A phenylalanine juts from a short helix beside cysteine-bearing loops on the target, the NADP-reducing hydrogenase subunit HndA of Anaerohalosphaera lusitana. An 83-residue minibinder is modelled against this site. All structures and effects on binding here come from computation, not experiment.

Target sequence: MFRRKKKLEITICMGSSCFSRGSRDSLEVLQKYLEEEGLEEKVDLRGALCMGNCKKGPNMVVSDEEYENVTPGTVVDIVKHHLERK

Starting binder: SLRQRFVFVMIPKEIVRQEADVELPAEDGNPARFYVEDGDYRVEVVVDGRTATAVFTPEEVDRELREHPEAGYVNAPVAVWVN

Structure prediction before any mutation:
Amino acid sequence: MFRRKKKLEITICMGSSCFSRGSRDSLEVLQKYLEEEGLEEKVDLRGALCMGNCKKGPNMVVSDEEYENVTPGTVVDIVKHHLERK
Amino acid sequence: SLRQRFVFVMIPKEIVRQEADVELPAEDGNPARFYVEDGDYRVEVVVDGRTATAVFTPEEVDRELREHPEAGYVNAPVAVWVN
Repeated sequence: MFRRKKKLEITICMGSSCFSRGSRDSLEVLQKYLEEEGLEEKVDLRGALCMGNCKKGPNMVVSDEEYENVTPGTVVDIVKHHLERK
Repeated sequence: SLRQRFVFVMIPKEIVRQEADVELPAEDGNPARFYVEDGDYRVEVVVDGRTATAVFTPEEVDRELREHPEAGYVNAPVAVWVN
């Protein structure tokens, strides 16, 4: 049996603080990018509640790396960087 | 094929603290349910006849309740799959 290739795991903070700071906009831009590039099957995207650093939010974790102050202007570049490392 | 979307359910903090089992509308109007089962907080949403469930640990919920006392609700993201 062949080992299944692991998807890139992305967690976006959607708790009340990050949500009010605009994490929804970054989510929408990221989902559009993944759809347009045909990358949806390479990514496991989830929303989480407060991860303990909301004052520096909106926060996102890709694999085990946490990113602060994630915006619609930076979110795709962050994810693309990880997809290229694979 | 199916695409992932997020539906948000804003659950009053009193309901969360009481660990009540309630039905409520999601932000988009779809029917949702909040309840506690097997020690985790669960939020179900029905979209196009399909049930999706998000599961949150007590640690996540406790942090949300503690760190954001000014908000009257917990904003729960529920991943759903739609055509």

Every mutation is in the binder, and each mutant is compared with the incumbent, the best design so far.

## Mutant 1: Q4E

Is Q4E, in the first strand, worth making?

Prediction: Probably not; binding is expected to fall. Q4 hydrogen-bonds through its backbone to target Q31 and through its side chain to the backbone of target L45. The mutant has no reliable pose. Glutamate cannot donate a hydrogen bond as the amide does, which may explain the loss.

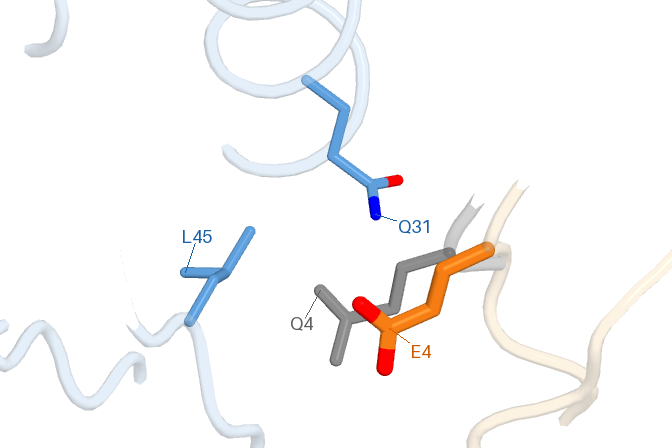
Q4E near target Q31 and L45, with the old side chain gray, the new one orange and target residues blue. Only one of the repeated predictions is pictured each time, with dashes for its possible hydrogen bonds; only those that persist from model to model count as bonds in the text.

## Mutant 2: F6R

Does F6R, further along that strand, enhance binding?

Prediction: No, it is greatly diminished. F6 rests against target L27, L45, R46 and G47, whereas the mutant cannot be placed with confidence. A flexible cation is probably a poor substitute for a ring on this largely nonpolar patch.

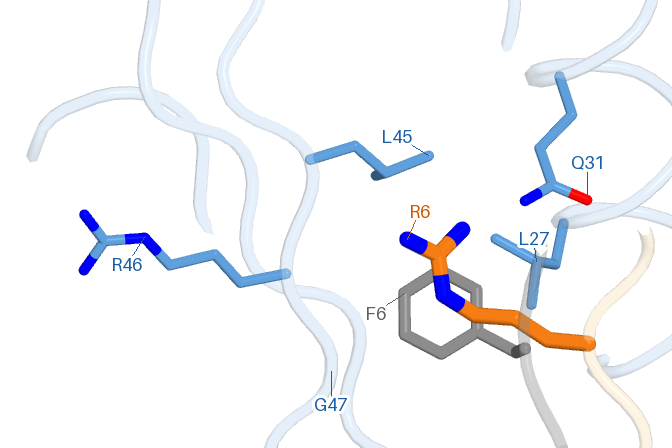
F6R with target L27, Q31, L45, R46 and G47.

## Mutant 3: M10L

Does M10L, also in the first strand, cost any binding?

Prediction: No; binding holds. M10 only grazes target F19, and leucine makes no lasting contact, so little seems to be at stake. The incumbent stays.

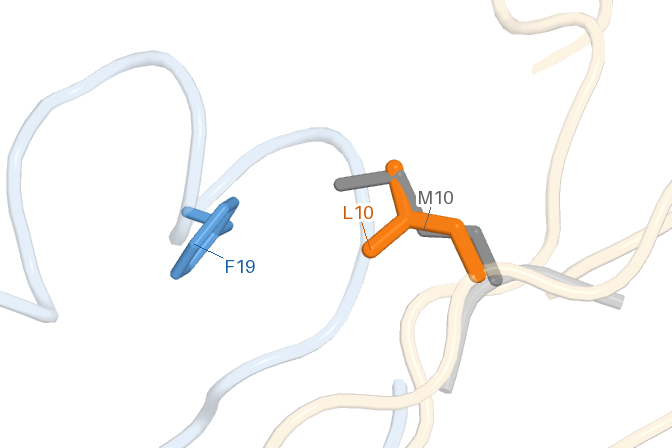
M10L beside target F19.

## Mutant 4: M10Q and P58A

Is it worth pairing M10Q with P58A in the second helix?

Prediction: Probably, yes; a gain is expected. Q10 brushes target F19 as methionine did, and neither residue at 58 has a steady target contact. The contacts do not explain the gain, and neither mutation can be credited alone. Both enter the incumbent.

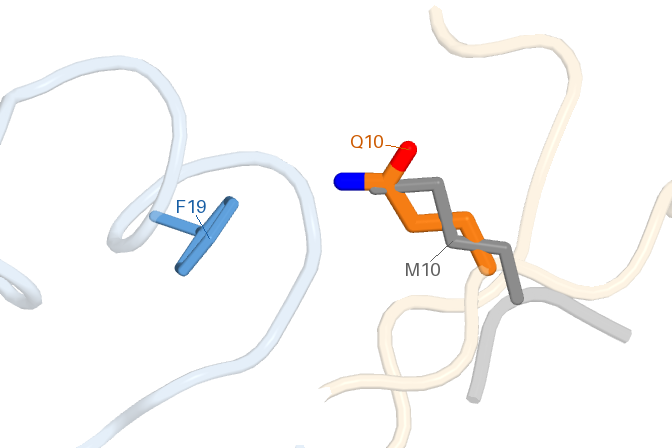
M10Q beside target F19.

## Mutant 5: A79S

Is binding enhanced by A79S, in the sixth strand?

Prediction: Yes, enhanced. Neither alanine nor serine is in steady contact with the target, so the interface offers no explanation. S79 is carried forward.

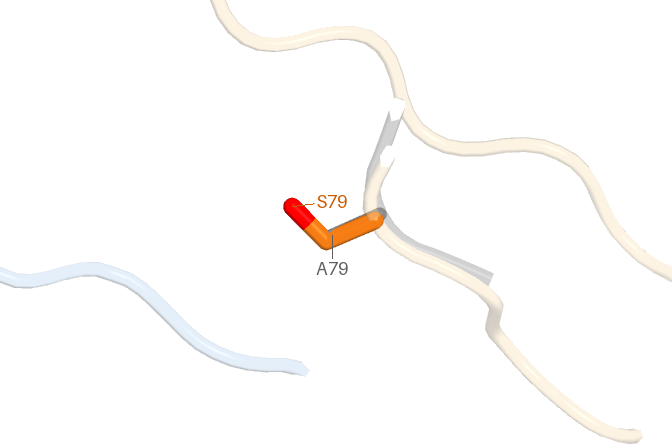
A79S, with no target residue close enough to draw.

## Mutant 6: E67L

Does E67L, in the second helix, cost any binding?

Prediction: Yes, a great deal. E67 lies against target C50, and with leucine no dependable pose emerges. This spot beside the cysteine loop may prefer a side chain with a polar tip.

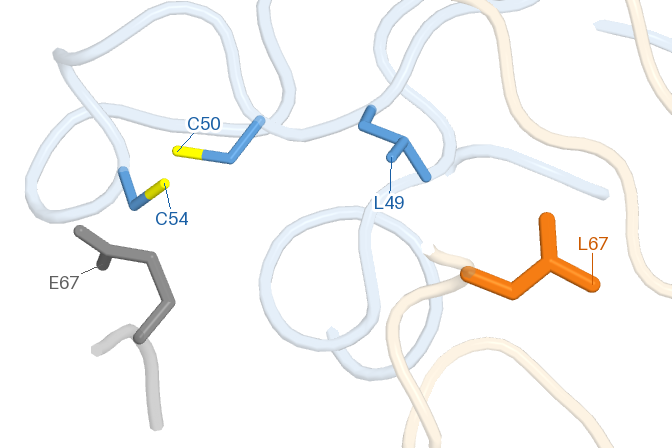
E67L laid onto the earlier design's pose, with target L49, C50 and C54.

## Mutant 7: N75I

Would N75I, in the sixth strand, be worthwhile?

Prediction: Probably not; binding is expected to drop sharply. N75 hydrogen-bonds to the backbone of target M14 and leans on target F19. Isoleucine keeps the F19 contact but has no polar group to make the bond, the likely cause of the drop.

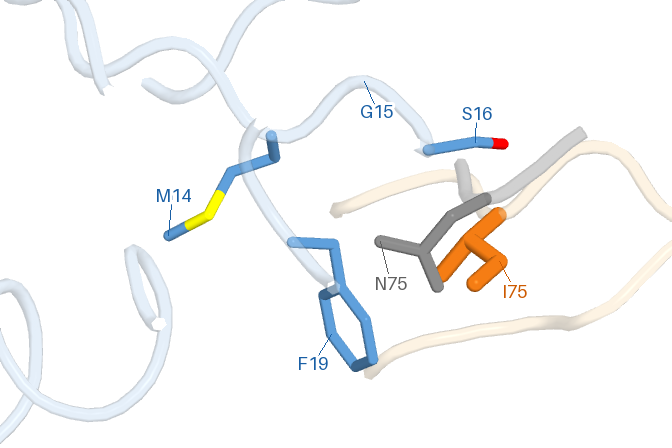
N75I with target M14, G15, S16 and F19.

## Mutant 8: F6Y and E67L

Do F6Y and E67L together enhance binding?

Prediction: No, it is much diminished. Y6 still meets target L27 and R46, adds a G47 contact and hydrogen-bonds to the backbone of L45 and G47, but loses its packing against Q31 and L45. L67 touches target G52 instead of C50. Since E67L fares badly alone, the effect of tyrosine remains unknown.

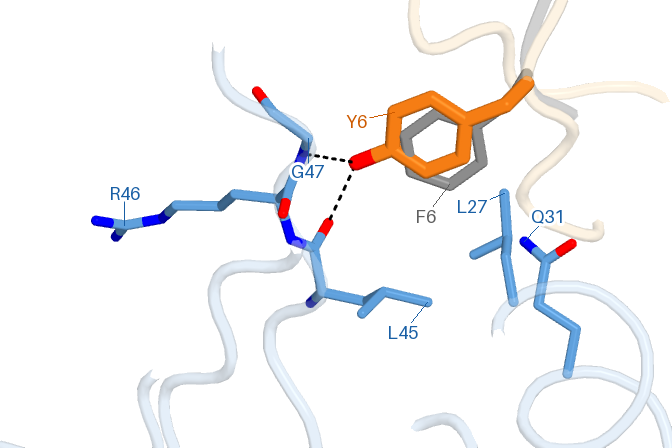
F6Y with target L27, Q31, L45, R46 and G47.

## Mutant 9: E23D

Is there a cost to E23D, in the second strand?

Prediction: No; binding holds. The side chain shortens but keeps its charge, and neither version engages the target. The incumbent keeps E23.

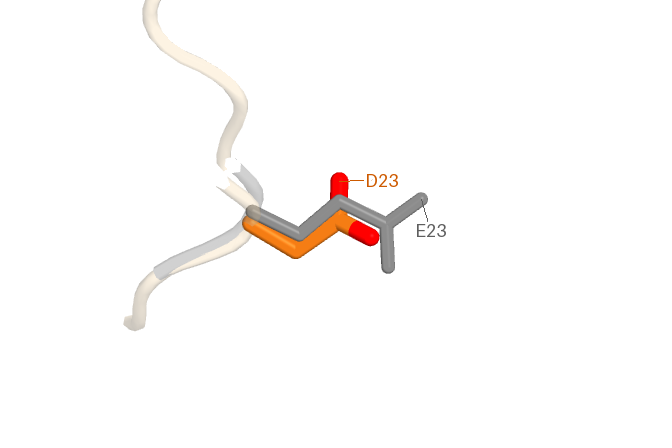
E23D, with no target residue near enough to show.

## Mutant 10: H68N

Is H68N, in the loop after the second helix, worth making?

Prediction: Probably, yes; binding is expected to improve. H68 simply rests on target S17, while N68 hydrogen-bonds to target S16 and the backbone of S17. Binder E64 also gains contact with target L49. A compact amide seems well matched to these serines, and N68 joins the incumbent.

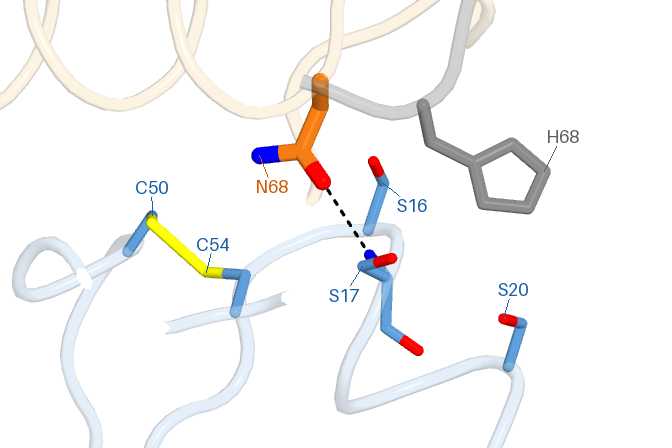
H68N with target S16, S17, S20, C50 and C54.

## Mutant 11: F8L and E27R

Is binding enhanced by F8L in the first strand plus E27R in a loop?

Prediction: No, diminished. F8 spans target M14, F19 and R24, but leucine reaches only the first two. E27 forms a salt bridge with target R24, whereas R27 settles on F19 and brings a like charge close to R24. Either the lost packing or the repulsion could be responsible, or both.

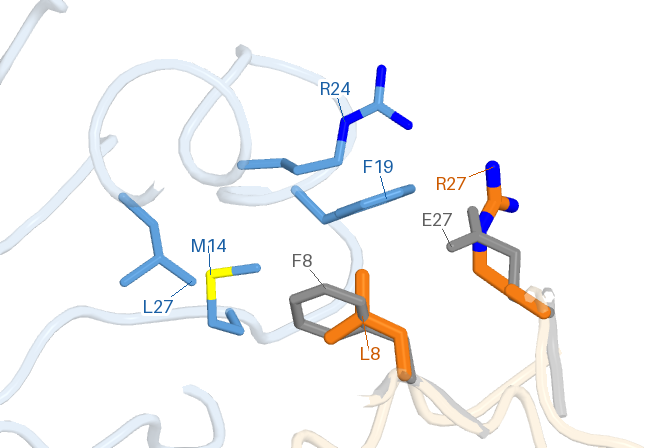
F8L and E27R with target M14, F19, R24 and L27.

## Mutant 12: N68L

Does N68L cost any binding?

Prediction: Yes, binding is lost. Leucine barely reaches target S16 and forms neither of asparagine's hydrogen bonds. Binder E64 and E67 also lose their packing on target L49 and C50, respectively. The two side chains are similar in size, so the amide is probably what matters.

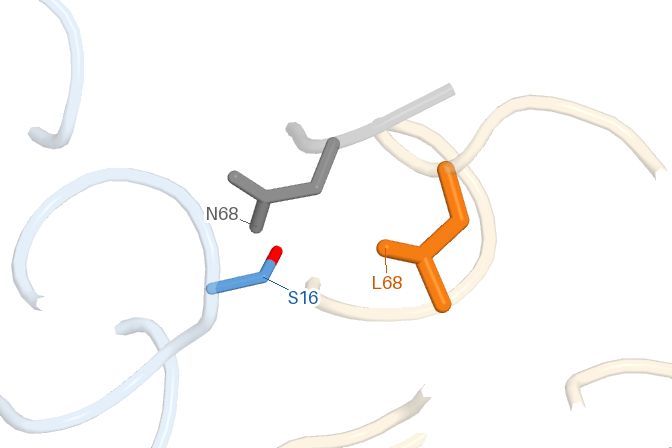
N68L near target S16, with the old binder laid onto the new pose.

## Mutant 13: N75K

Is N75K worth trying?

Prediction: Probably not; a steep fall is expected. Lysine gives up both the bond to target M14 and the F19 contact, and only skims target L49. Contacts shift elsewhere too: the first strand gains some, but binder F8 and E27 both lose target R24. Lysine can donate hydrogen bonds, so its length or charge may be the obstacle.

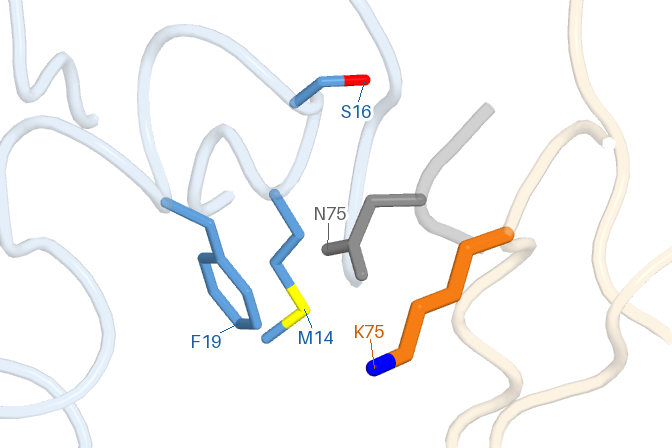
N75K with target M14, S16 and F19.

## Mutant 14: V55T

Does V55T, in the fifth strand, enhance binding?

Prediction: No, it is essentially unaltered. Threonine has much the same shape as valine, and neither makes a steady target contact. V55 stays.

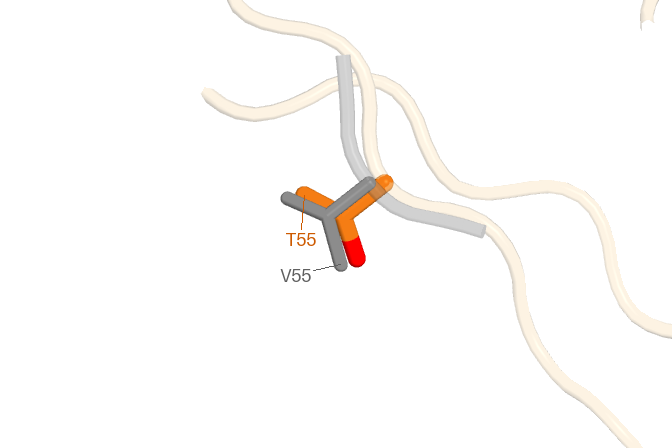
V55T, with no target residue within drawing range.

## Mutant 15: F8E

Does F8E cost any binding?

Prediction: Yes, binding weakens. Glutamate keeps contact with target M14, F19 and R24 and even adds a salt bridge to R24, so the contacts alone do not explain the result. Placing a charge against methionine and phenylalanine may cost more than the bridge returns.

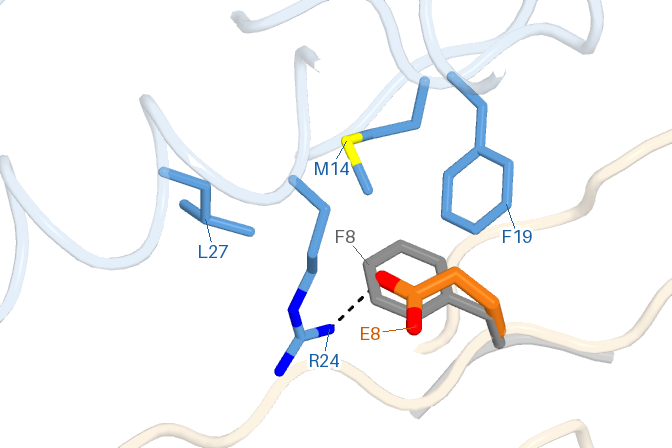
F8E with target M14, F19, R24 and L27.

## Mutant 16: E60V

Is E60V, in the second helix, worth making?

Prediction: Probably not; binding is expected to fall heavily. E60 only grazes target L49 in the incumbent, which hardly explains why the mutant has no trustworthy pose. Valine's branching may unsettle the helix. Charge could also matter, since E60 forms a salt bridge with target R46 in the starting design.

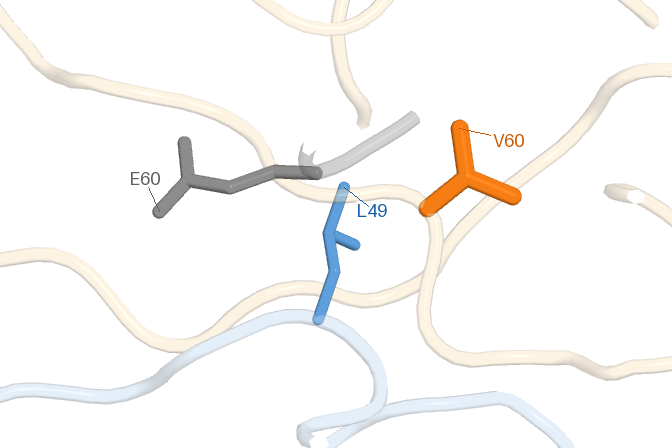
E60V laid onto the earlier design's pose, beside target L49.

## Mutant 17: N75I

Does N75I enhance binding now that the incumbent carries N68?

Prediction: No, it is diminished again, though less severely. Isoleucine touches target S16 as well as F19, but the bond to the M14 backbone is still missing. The extra packing apparently cannot replace it.

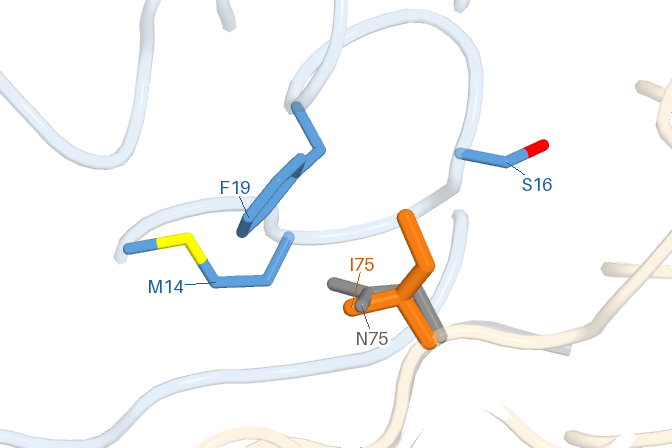
N75I with target M14, S16 and F19.

## Mutant 18: R3Y

Does R3Y, in the first strand, cost any binding?

Prediction: No; binding holds. The salt bridge from R3 to target E35 disappears and tyrosine finds no steady partner, which suggests that this bridge contributes little. The incumbent keeps R3.

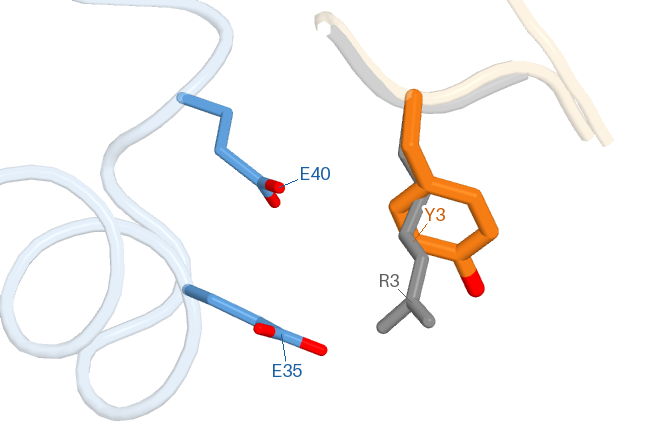
R3Y with target E35 and E40.

## What the target wants

The best design carries M10Q, P58A, H68N and A79S. Its modelled interface is confident, and it is predicted to bind far better than the starting design.

Final binder: SLRQRFVFVQIPKEIVRQEADVELPAEDGNPARFYVEDGDYRVEVVVDGRTATAVFTAEEVDRELRENPEAGYVNAPVSVWVN

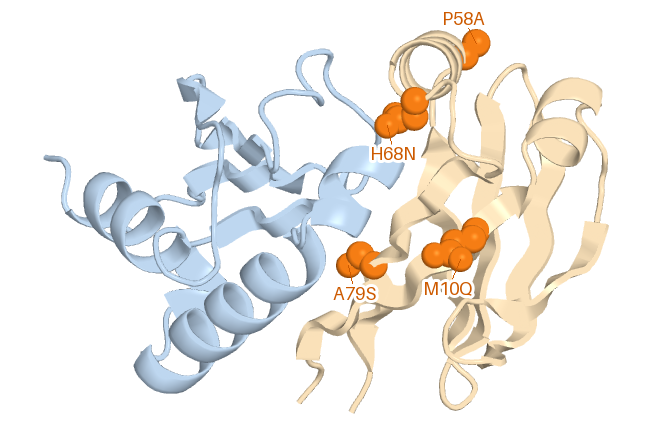
The final complex, with the target pale blue, the binder pale orange and side chains that differ from the start as orange spheres.

The predictions favor aromatic rings at binder positions 6 and 8, with F6 against target L27 and L45, and F8 across target M14, F19 and R24. They also favor neutral amides where the target offers its backbone: Q4 for target L45, N75 for target M14, and N68 for the target's S16 and S17 pair.

Glutamate is preferred to the nonpolar replacements tried at binder positions 60 and 67. Binder E27 complements target R24, although it is never tested alone. Binder F56, E64, V74 and P77 add modelled contacts but are untested, while positions 3, 23 and 55 tolerate the substitutions tried.

The changes to avoid, according to the predictions, are charges in place of the two rings, charged or nonpolar replacements for the interface amides, and nonpolar swaps for those two helix glutamates.